# Tuning a minibinder against a DUF1566 domain

A phenylalanine projects from a β-strand of the target, a DUF1566 domain-containing protein from Janthinobacterium lividum, into the middle of its interface with a 65-residue minibinder. All structures and binding effects here are computed rather than measured, and they could be mistaken.

Target sequence: MYAGIIRGANGGPDEHLVLLDGDTDGVTWEAACAWAEAKGATLPTRAEQRLLMANLPDRFQARYYWSSEQAGPSTAWGQGFISGLQFSNHRSYEGRARAVRRFPI

Starting binder: MSPERAEAIRREFERLVRANLGEDYTIDVSVEADDFGEPVIVVYGPDPDLLRALEILSAEALRAV

Backbone model:
């Protein structure tokens, strides 16, 4: 599913963001990361989660989804898909995950 | 997003949290702009049992401001 364009940072290229099929539940942050890597993909960044909320909100459950970004030594960021609220949880919290790929423009 | 709007959203969200989850409940929250210039409510380390309630109240705060 095409999600749109993520703007490149710091001289990096803008990229197409694609949301992959598959939605998993009850996973810790490390398990979510591993699950996405097993699909040849990654978890979305926080910025990508904002793009997903704007363009593909109907492709998510109204639940918390992990991002790829750590917030602190034992915490990682994620986003709820009711309002796009972003919040850090301990990495042992069992959240949901979806995977994305990026392609150069 | 203006700093005044960001502060209004933060204030309304905190008001809703106290009204619905307890007068003494405190949260660590900021309001940031995303890459589209839209407000994002950001909560640091919330009680995981309250995540859904916080999402609902954040939607209300964004709508009210």
């Amino acid at each position: 599913m095409y999600a749109g364009i993520i703007r490149g940072a710091n001289g990096g290229p803008d990229e197409h963001l694609v949301l992959l099929d598959g939605d998993t539940d009850g996973v810790t942050w490390e398990a979510a990361c591993a699950w996405a890597e097993a699909k040849g993909a990654t978890l979305p960044t926080r910025a990508e989660q904002r793009l997903l909320m704007a363009n593909l909100p109907d492709r998510f459950q109204a639940r918390y989804y992990w991002s790829s970004e750590q917030a602190g030594p034992s915490t990682a960021w994620g986003q709820g898909f009711i309002s796009g609220l972003q919040f850090s949880n301990h990495r042992s919290y069992e959240g949901r995950a979806r995977a994305v790929r990026r392609f150069p423009i | 997003m203006s700093p005044e709007r960001a502060e209004a959203i933060r204030r309304e969200f905190e008001r809703l949290v106290r009204a619905n989850l307890g007068e003494d409940y405190t949260i660590d929250v900021s309001v940031e702009a995303d890459d589209f210039g839209e407000p994002v409510i950001v909560v640091y380390g919330p009680d995981p049992d309250l995540l859904r309630a916080l999402e609902i109240l954040s939607a209300e705060a964004l709508r009210a401001v």

That phenylalanine is F87. The binder's second strand pairs with the target backbone on either side of it, at Q86 and S88, while the following loop and second helix cover the ring. That helix also meets the target's F81–S83 loop. On the binder's first strand, E32 and D34 form salt bridges with target R46 and R50.

Each mutant is built from, and compared with, the working design, meaning the best one so far.

## 1. P48Q

The P48Q mutant is predicted to bind the target far worse. Binder P48 sits in the loop before the second helix, resting against target Y93, and with glutamine there no reliable complex emerges. That contact does little to explain so large a drop. The starting design is retained.

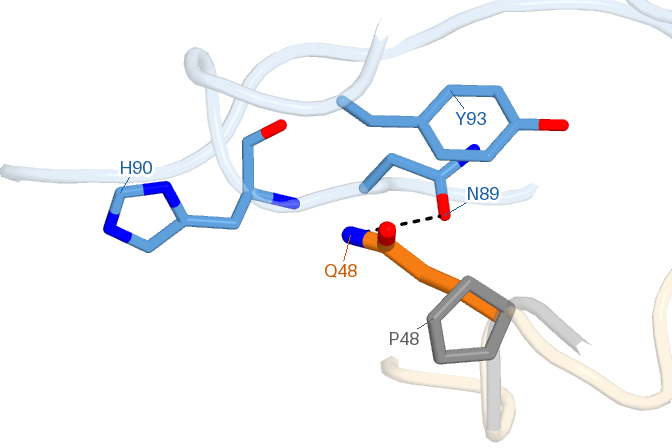
P48Q beside target N89, H90 and Y93, with the old side chain in gray, the new one in orange and target residues in blue. In every panel, a dashed line is a polar contact in that particular model; only those that persist from model to model count as bonds in the text.

## 2. L51V

Taken alone, L51V is expected to bind much less tightly than the working design. Binder L51, on the second helix, lies against target F87 and Y93, whereas the valine mutant cannot be placed with confidence. Valine is shorter and less comfortable in a helix, so it probably covers those rings poorly. Leucine stays.

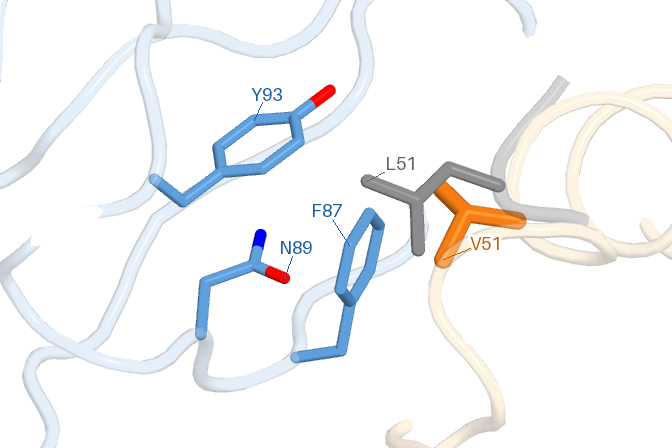
L51V with target F87, N89 and Y93.

## 3. E55D

With E55D, predicted binding goes up sharply. Binder E55, on the second helix, touches target G80, I82 and F87 and hydrogen-bonds to the I82 backbone. Aspartate gives up the F87 contact but bonds to the backbones of F81, I82 and S83, and to the S83 side chain. Binder I56 also settles against target I82.

The target loop seems to act as a nest, a turn whose backbone amides cradle an anion. Shortening the side chain by a methylene probably puts the carboxylate at a better depth, with less flexibility to lose on binding. E55D becomes the working design.

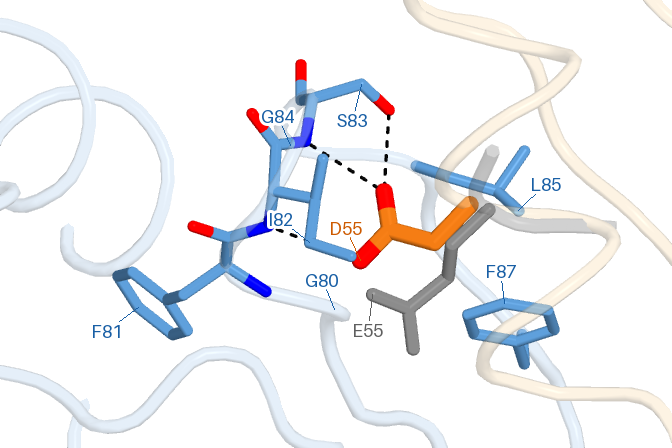
E55D against target G80 through L85, with F87 nearby.

## 4. V40D+V43Q+P46H+R52Y

The V40D+V43Q+P46H+R52Y mutant is modelled as binding far worse. In the working design, binder strand residue V40 meets target R50 and Q86, and V43 meets L85 and F87. Binder loop residue P46 also covers F87, and helical R52 bonds to the backbone of target A62.

The mutant has no dependable docking geometry. Putting charged and polar groups on the packed face of the strand is a plausible cause, but the four changes cannot be separated. None is kept.

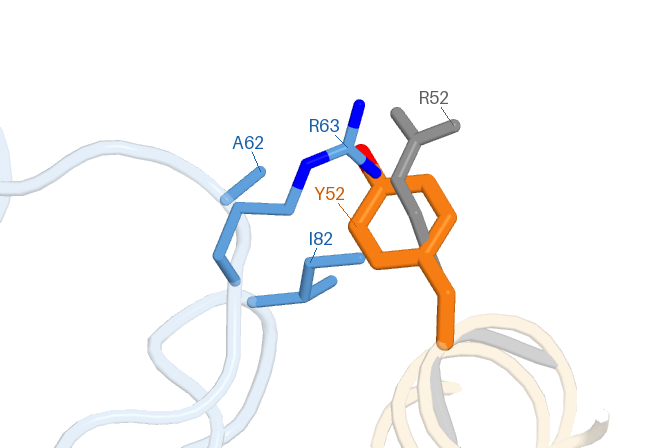
R52Y near target A62, R63 and I82, with the mutant overlaid on the earlier design's pose.

## 5. L54T

By itself, L54T is predicted to bind much less tightly than the working design. Binder L54 is another helix residue in contact with target F87, and threonine leaves the complex poorly defined. A small, polar, β-branched residue probably sacrifices both hydrophobic contact and helix stability. The change is dropped.

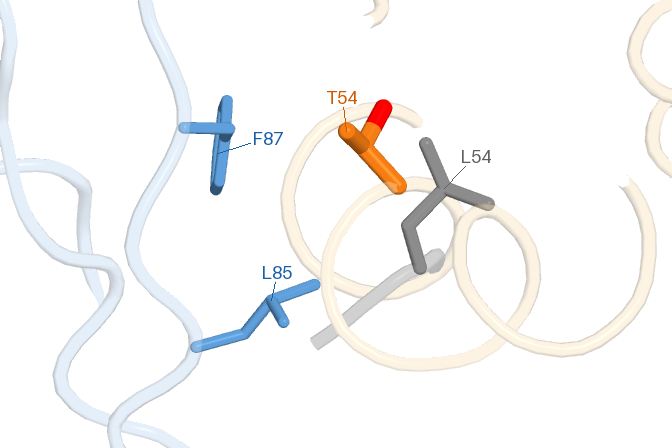
L54T beside target L85 and F87.

## 6. D55S

With D55S, computed binding falls steeply. Binder D55 is hydrogen-bonded along the target's F81–S83 loop, but the serine mutant finds no convincing seat. A short, neutral hydroxyl presumably cannot engage the loop as a carboxylate does. Aspartate stays.

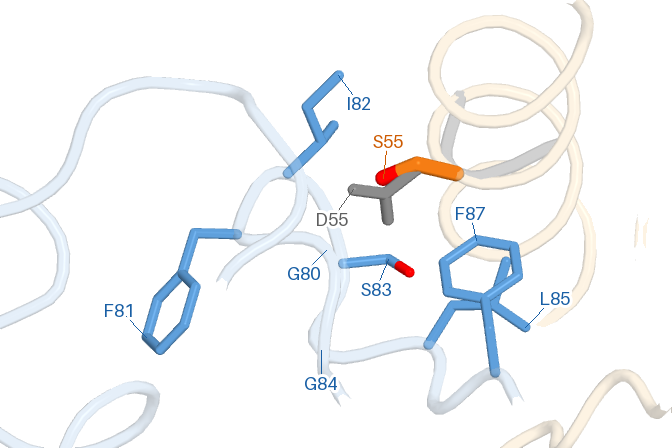
D55S superimposed on the earlier pose, with target G80 through L85 and F87.

## 7. D55H

The D55H mutant is predicted to bind far worse. Histidine replaces the binder's compact anion at the target's F81–S83 loop with a bulky, largely neutral ring, and no trustworthy arrangement results. Being able to hydrogen-bond is apparently not enough here, and the change is discarded.

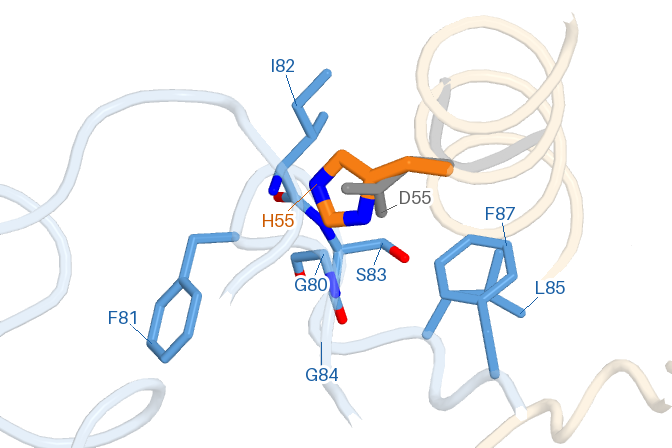
D55H superimposed on the earlier pose, facing target G80 through L85 and F87.

## 8. P48Q

Now made on top of E55D, P48Q is expected to bind more tightly than the working design. Glutamine rests on target Y93 as proline did. Farther away, binder D35 gains contact with target A9, and binder F36 leaves target L51 for R7 and G8. Packing is lost between binder D34 and target R50, and between binder V40 and target Q86.

These shifts do not clearly explain the gain, and the same change was very costly in the starting design. Perhaps the loop can afford to lose proline's rigidity once D55 anchors the helix. The working design is now P48Q+E55D.

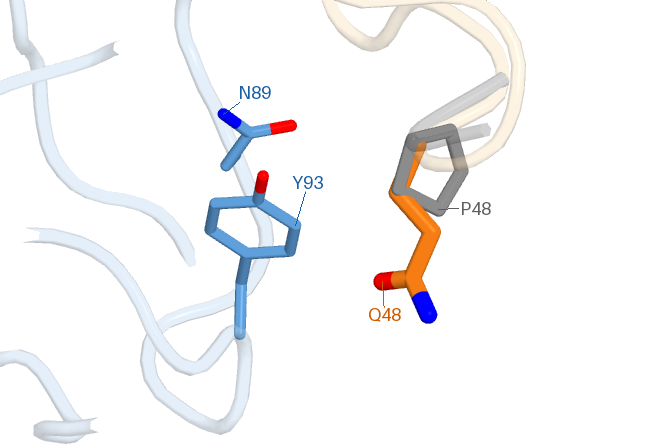
P48Q with target N89 and Y93.

## 9. Y25F

With Y25F, predicted binding drops a long way. Binder Y25 lies in a loop with no persistent target contact, yet removing its hydroxyl leaves the binder's placement uncertain. The interface offers no explanation, although the hydroxyl might support the binder's own fold. Tyrosine is retained.

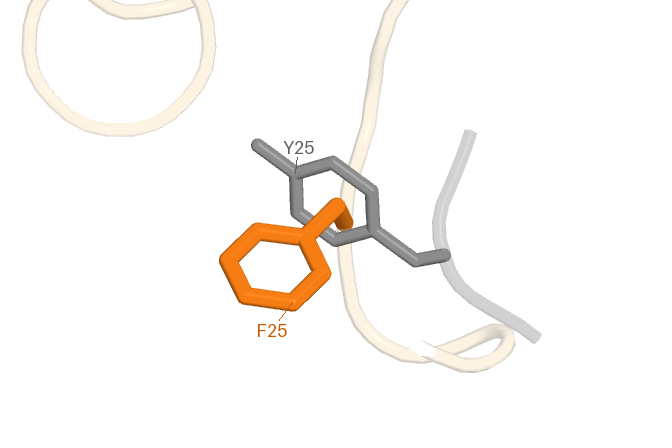
Y25F overlaid on the earlier pose, with no target residue close enough to draw.

## 10. Y44R

The Y44R mutant is computed to bind far worse. Binder Y44, on the pairing strand, lies against target W77, and with arginine there is no reliable bound structure. Losing contact between aromatic rings may be the cost, at least in this sequence background. The working design is unchanged.

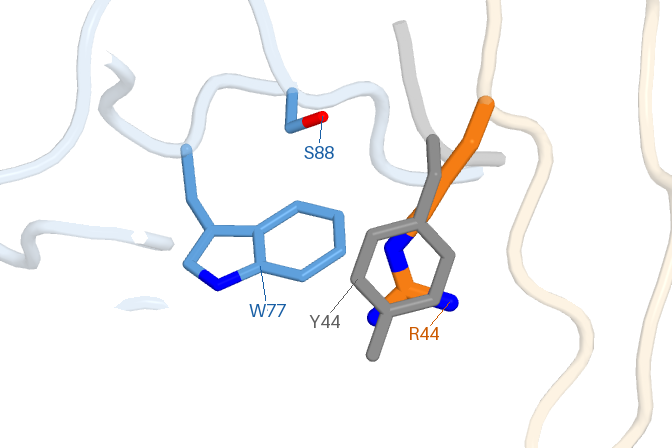
Y44R overlaid on the earlier pose, beside target W77 and S88.

## 11. R52L

Taken alone, R52L is expected to bind much less tightly than the working design. Binder R52 reaches from the helix to hydrogen-bond with the backbone of target A62 and to touch R63 and I82, despite sharing R63's charge. The leucine mutant has no well-defined position on the target. In this background, arginine's contacts seem to outweigh the repulsion, and the change is not adopted.

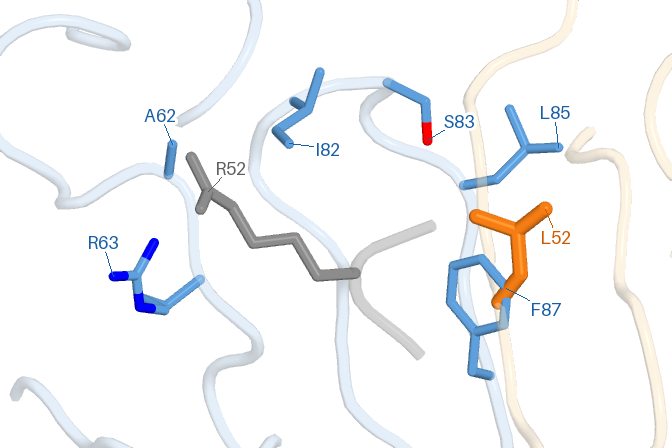
R52L placed on the earlier pose, with target residues including A62, R63 and I82.

## 12. Y44E

With Y44E, modelled binding goes down heavily. The binder loses the ring that lay against target W77, and no credible complex is found. Glutamate offers an indole little surface and is a poor strand former, and either could contribute. It is set aside.

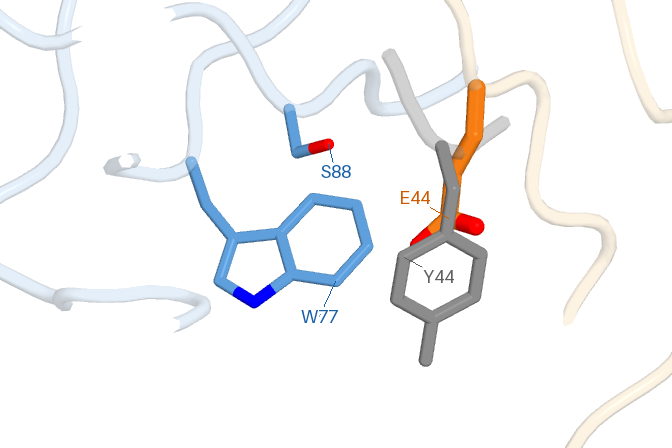
Y44E placed on the earlier pose, next to target W77 and S88.

## 13. G45Y

The G45Y mutant is predicted to bind about as well as the working design. Binder G45, just past the pairing strand, hydrogen-bonds to target S88 through its backbone. Tyrosine preserves that bonding and adds contact with target H90.

Binder E32, D34 and F36 regain their contacts with target R46, R50 and L51, respectively, while those with target R7, G8 and A9 disappear. Position 45 evidently has room for a side chain, but this one brings no net benefit and is not kept.

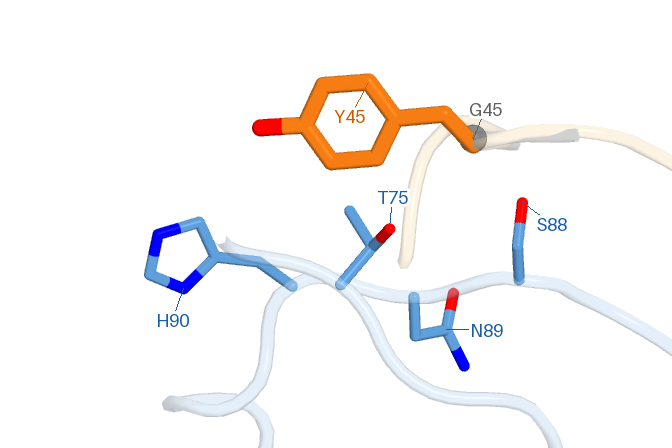
G45Y among target T75, S88, N89 and H90.

## 14. Y44R+G45A+L50H+R52L

Taken together, Y44R+G45A+L50H+R52L is expected to bind more tightly than the working design. Binder R44 lies against target W77 as tyrosine did, and A45 keeps the backbone bonding to target S88. Binder loop position 50 has no lasting target contact before or after. Binder L52 only grazes target A62, R63 and I82, so both arginine's hydrogen bond and its charge repulsion are gone. The more distant contacts shift as with G45Y, back to target R46, R50 and L51 and away from R7, G8 and A9.

Y44R and R52L were each very damaging alone, so their effects clearly depend on context. Together they preserve net charge, and alanine might steady the loop, but no single change can be credited. All four enter the working design.

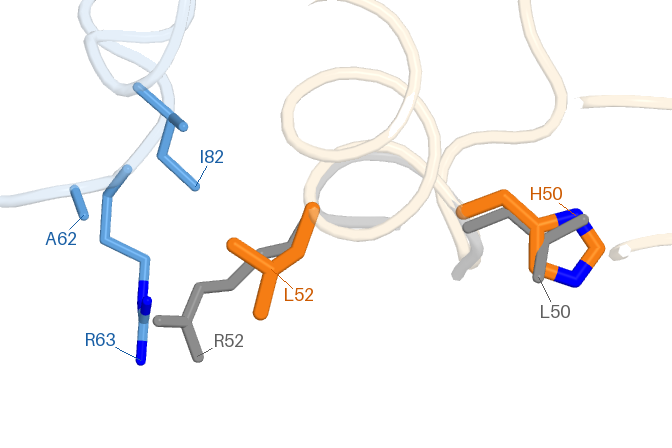
R52L and L50H, shown with target A62, R63 and I82.

## 15. E32Q

With E32Q, predicted binding stays about where it was. Binder E32, on the first strand, forms a salt bridge with target R46, which the neutral glutamine scarcely contacts. The bridge probably contributes little, as is common when water competes for an ion pair. E32 remains.

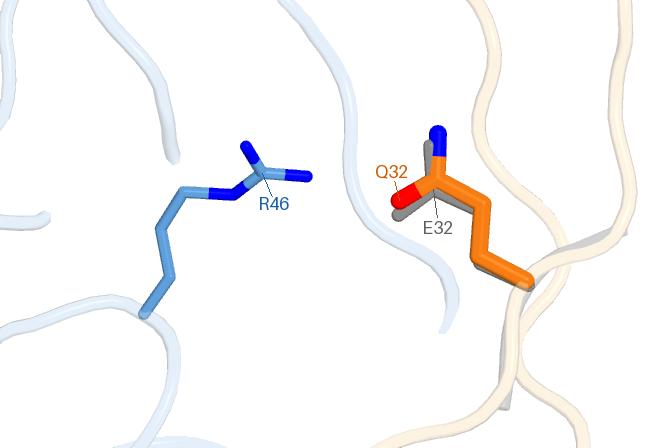
E32Q opposite target R46.

## 16. L54E

The L54E mutant is modelled as binding far worse. The binder leucine against target F87 becomes a carboxylate, and the binder can no longer be docked reliably. Glutamate suits a helix better than threonine does, so their shared result suggests that hydrophobic character is what matters here. Leucine is kept.

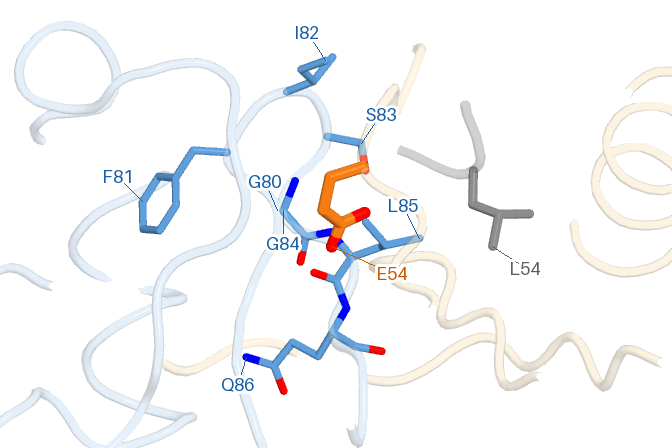
L54E overlaid on the earlier pose, alongside target G80 through Q86.

## 17. D55Q

On its own, D55Q is predicted to bind much less tightly than the working design. Glutamine touches target I82, L85 and F87, but makes none of aspartate's hydrogen bonds to the F81–S83 loop. The disturbance spreads: binder V43 leaves target F87, A45 loses its backbone pairing with target S88, and Q48 leaves target N89.

A longer, neutral side chain probably cannot settle into the loop, and may shift the rest of the binder as a result. D55 stays.

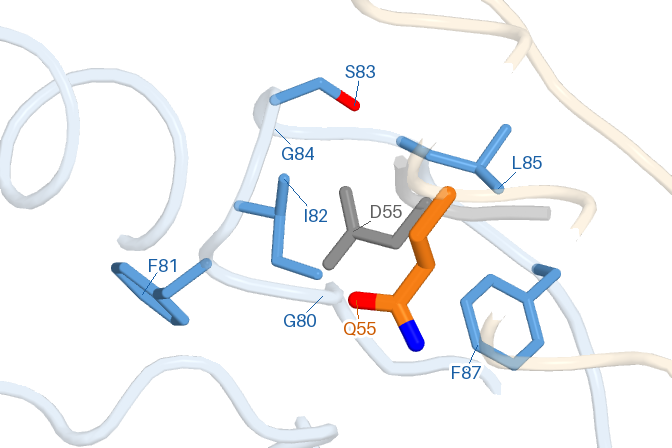
D55Q with target G80 through L85 and F87.

## 18. P46R+L52Q+L54N+I56T

With P46R+L52Q+L54N+I56T, computed binding falls sharply. Binder P46 and L54 had covered target F87, I56 had rested on target I82, and L52 made only glancing contact. With all four polar or charged, no convincing complex forms. The earlier results at position 54 make L54N a suspect, though it is not isolated here. None is carried forward.

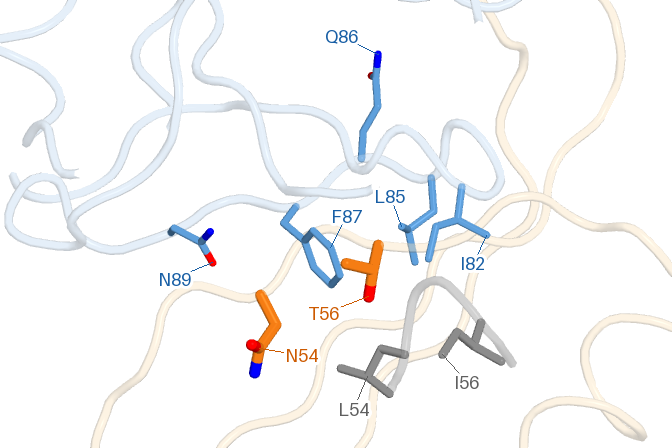
I56T and L54N superimposed on the earlier pose, with target I82, L85, Q86, F87 and N89.

## 19. L52K

The L52K mutant is predicted to bind about as well as the working design. Where binder L52 just brushes target A62, R63 and I82, lysine rests against I82, presumably through its aliphatic stem. A positive charge thus seems tolerable here but brings no advantage, and L52 stays.

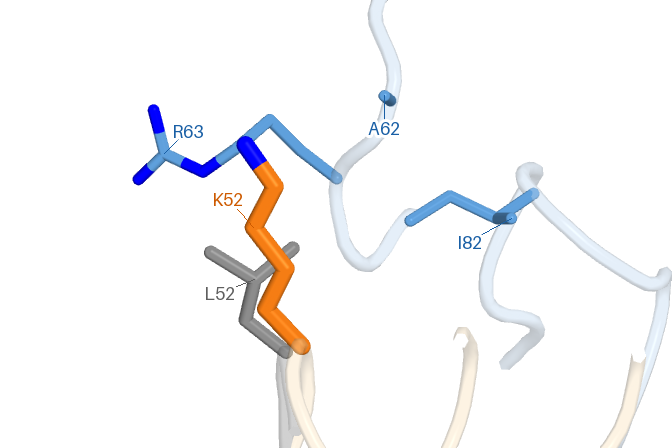
L52K near target A62, R63 and I82.

## The resulting design and what the target wants

The best design is mutant 14, which carries Y44R+G45A+P48Q+L50H+R52L+E55D relative to the start. It is predicted to bind far better than the starting binder, and its interface is modelled with confidence.

Final sequence: MSPERAEAIRREFERLVRANLGEDYTIDVSVEADDFGEPVIVVRAPDQDHLLALDILSAEALRAV

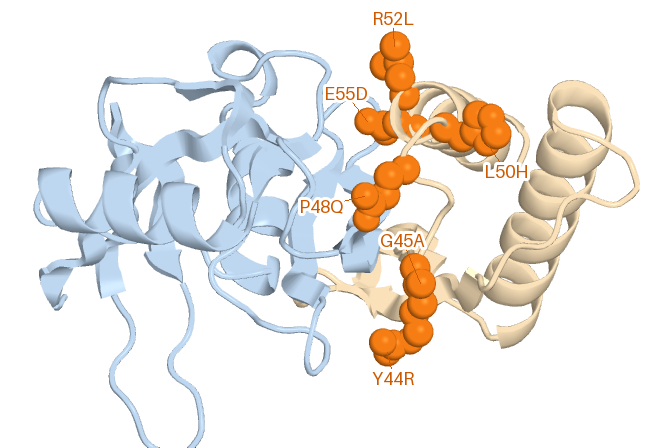
The whole final complex, with the target in pale blue, the binder in pale orange and side chains that differ from the start as orange spheres.

Above all, the predictions favor aspartate at binder position 55, hydrogen-bonded into the target's F81–S83 loop. Both length and charge appear to matter, since glutamate, glutamine, serine and histidine all fare far worse.

They also favor a hydrophobic cover over target F87, supplied by binder V43, P46, L51 and L54. Leucine is preferred at 51 and 54, and shortening the former or making the latter polar is best avoided. Alongside this cluster, the backbones of binder I41, V43 and A45 pair with target Q86 and S88, while binder V42 and R44 lie against target W77.

The predictions are more permissive at binder position 45, which accepts glycine, alanine or tyrosine, and at 32, where the salt bridge is dispensable. Preferences at 44, 48 and 52 depend on the surrounding sequence: Q48 is favored once D55 is present, and R44 and L52 succeed here only as a set with A45 and H50. Such changes are best carried together, and the cost of altering binder Y25 cautions against assuming that a residue away from the interface is free to vary.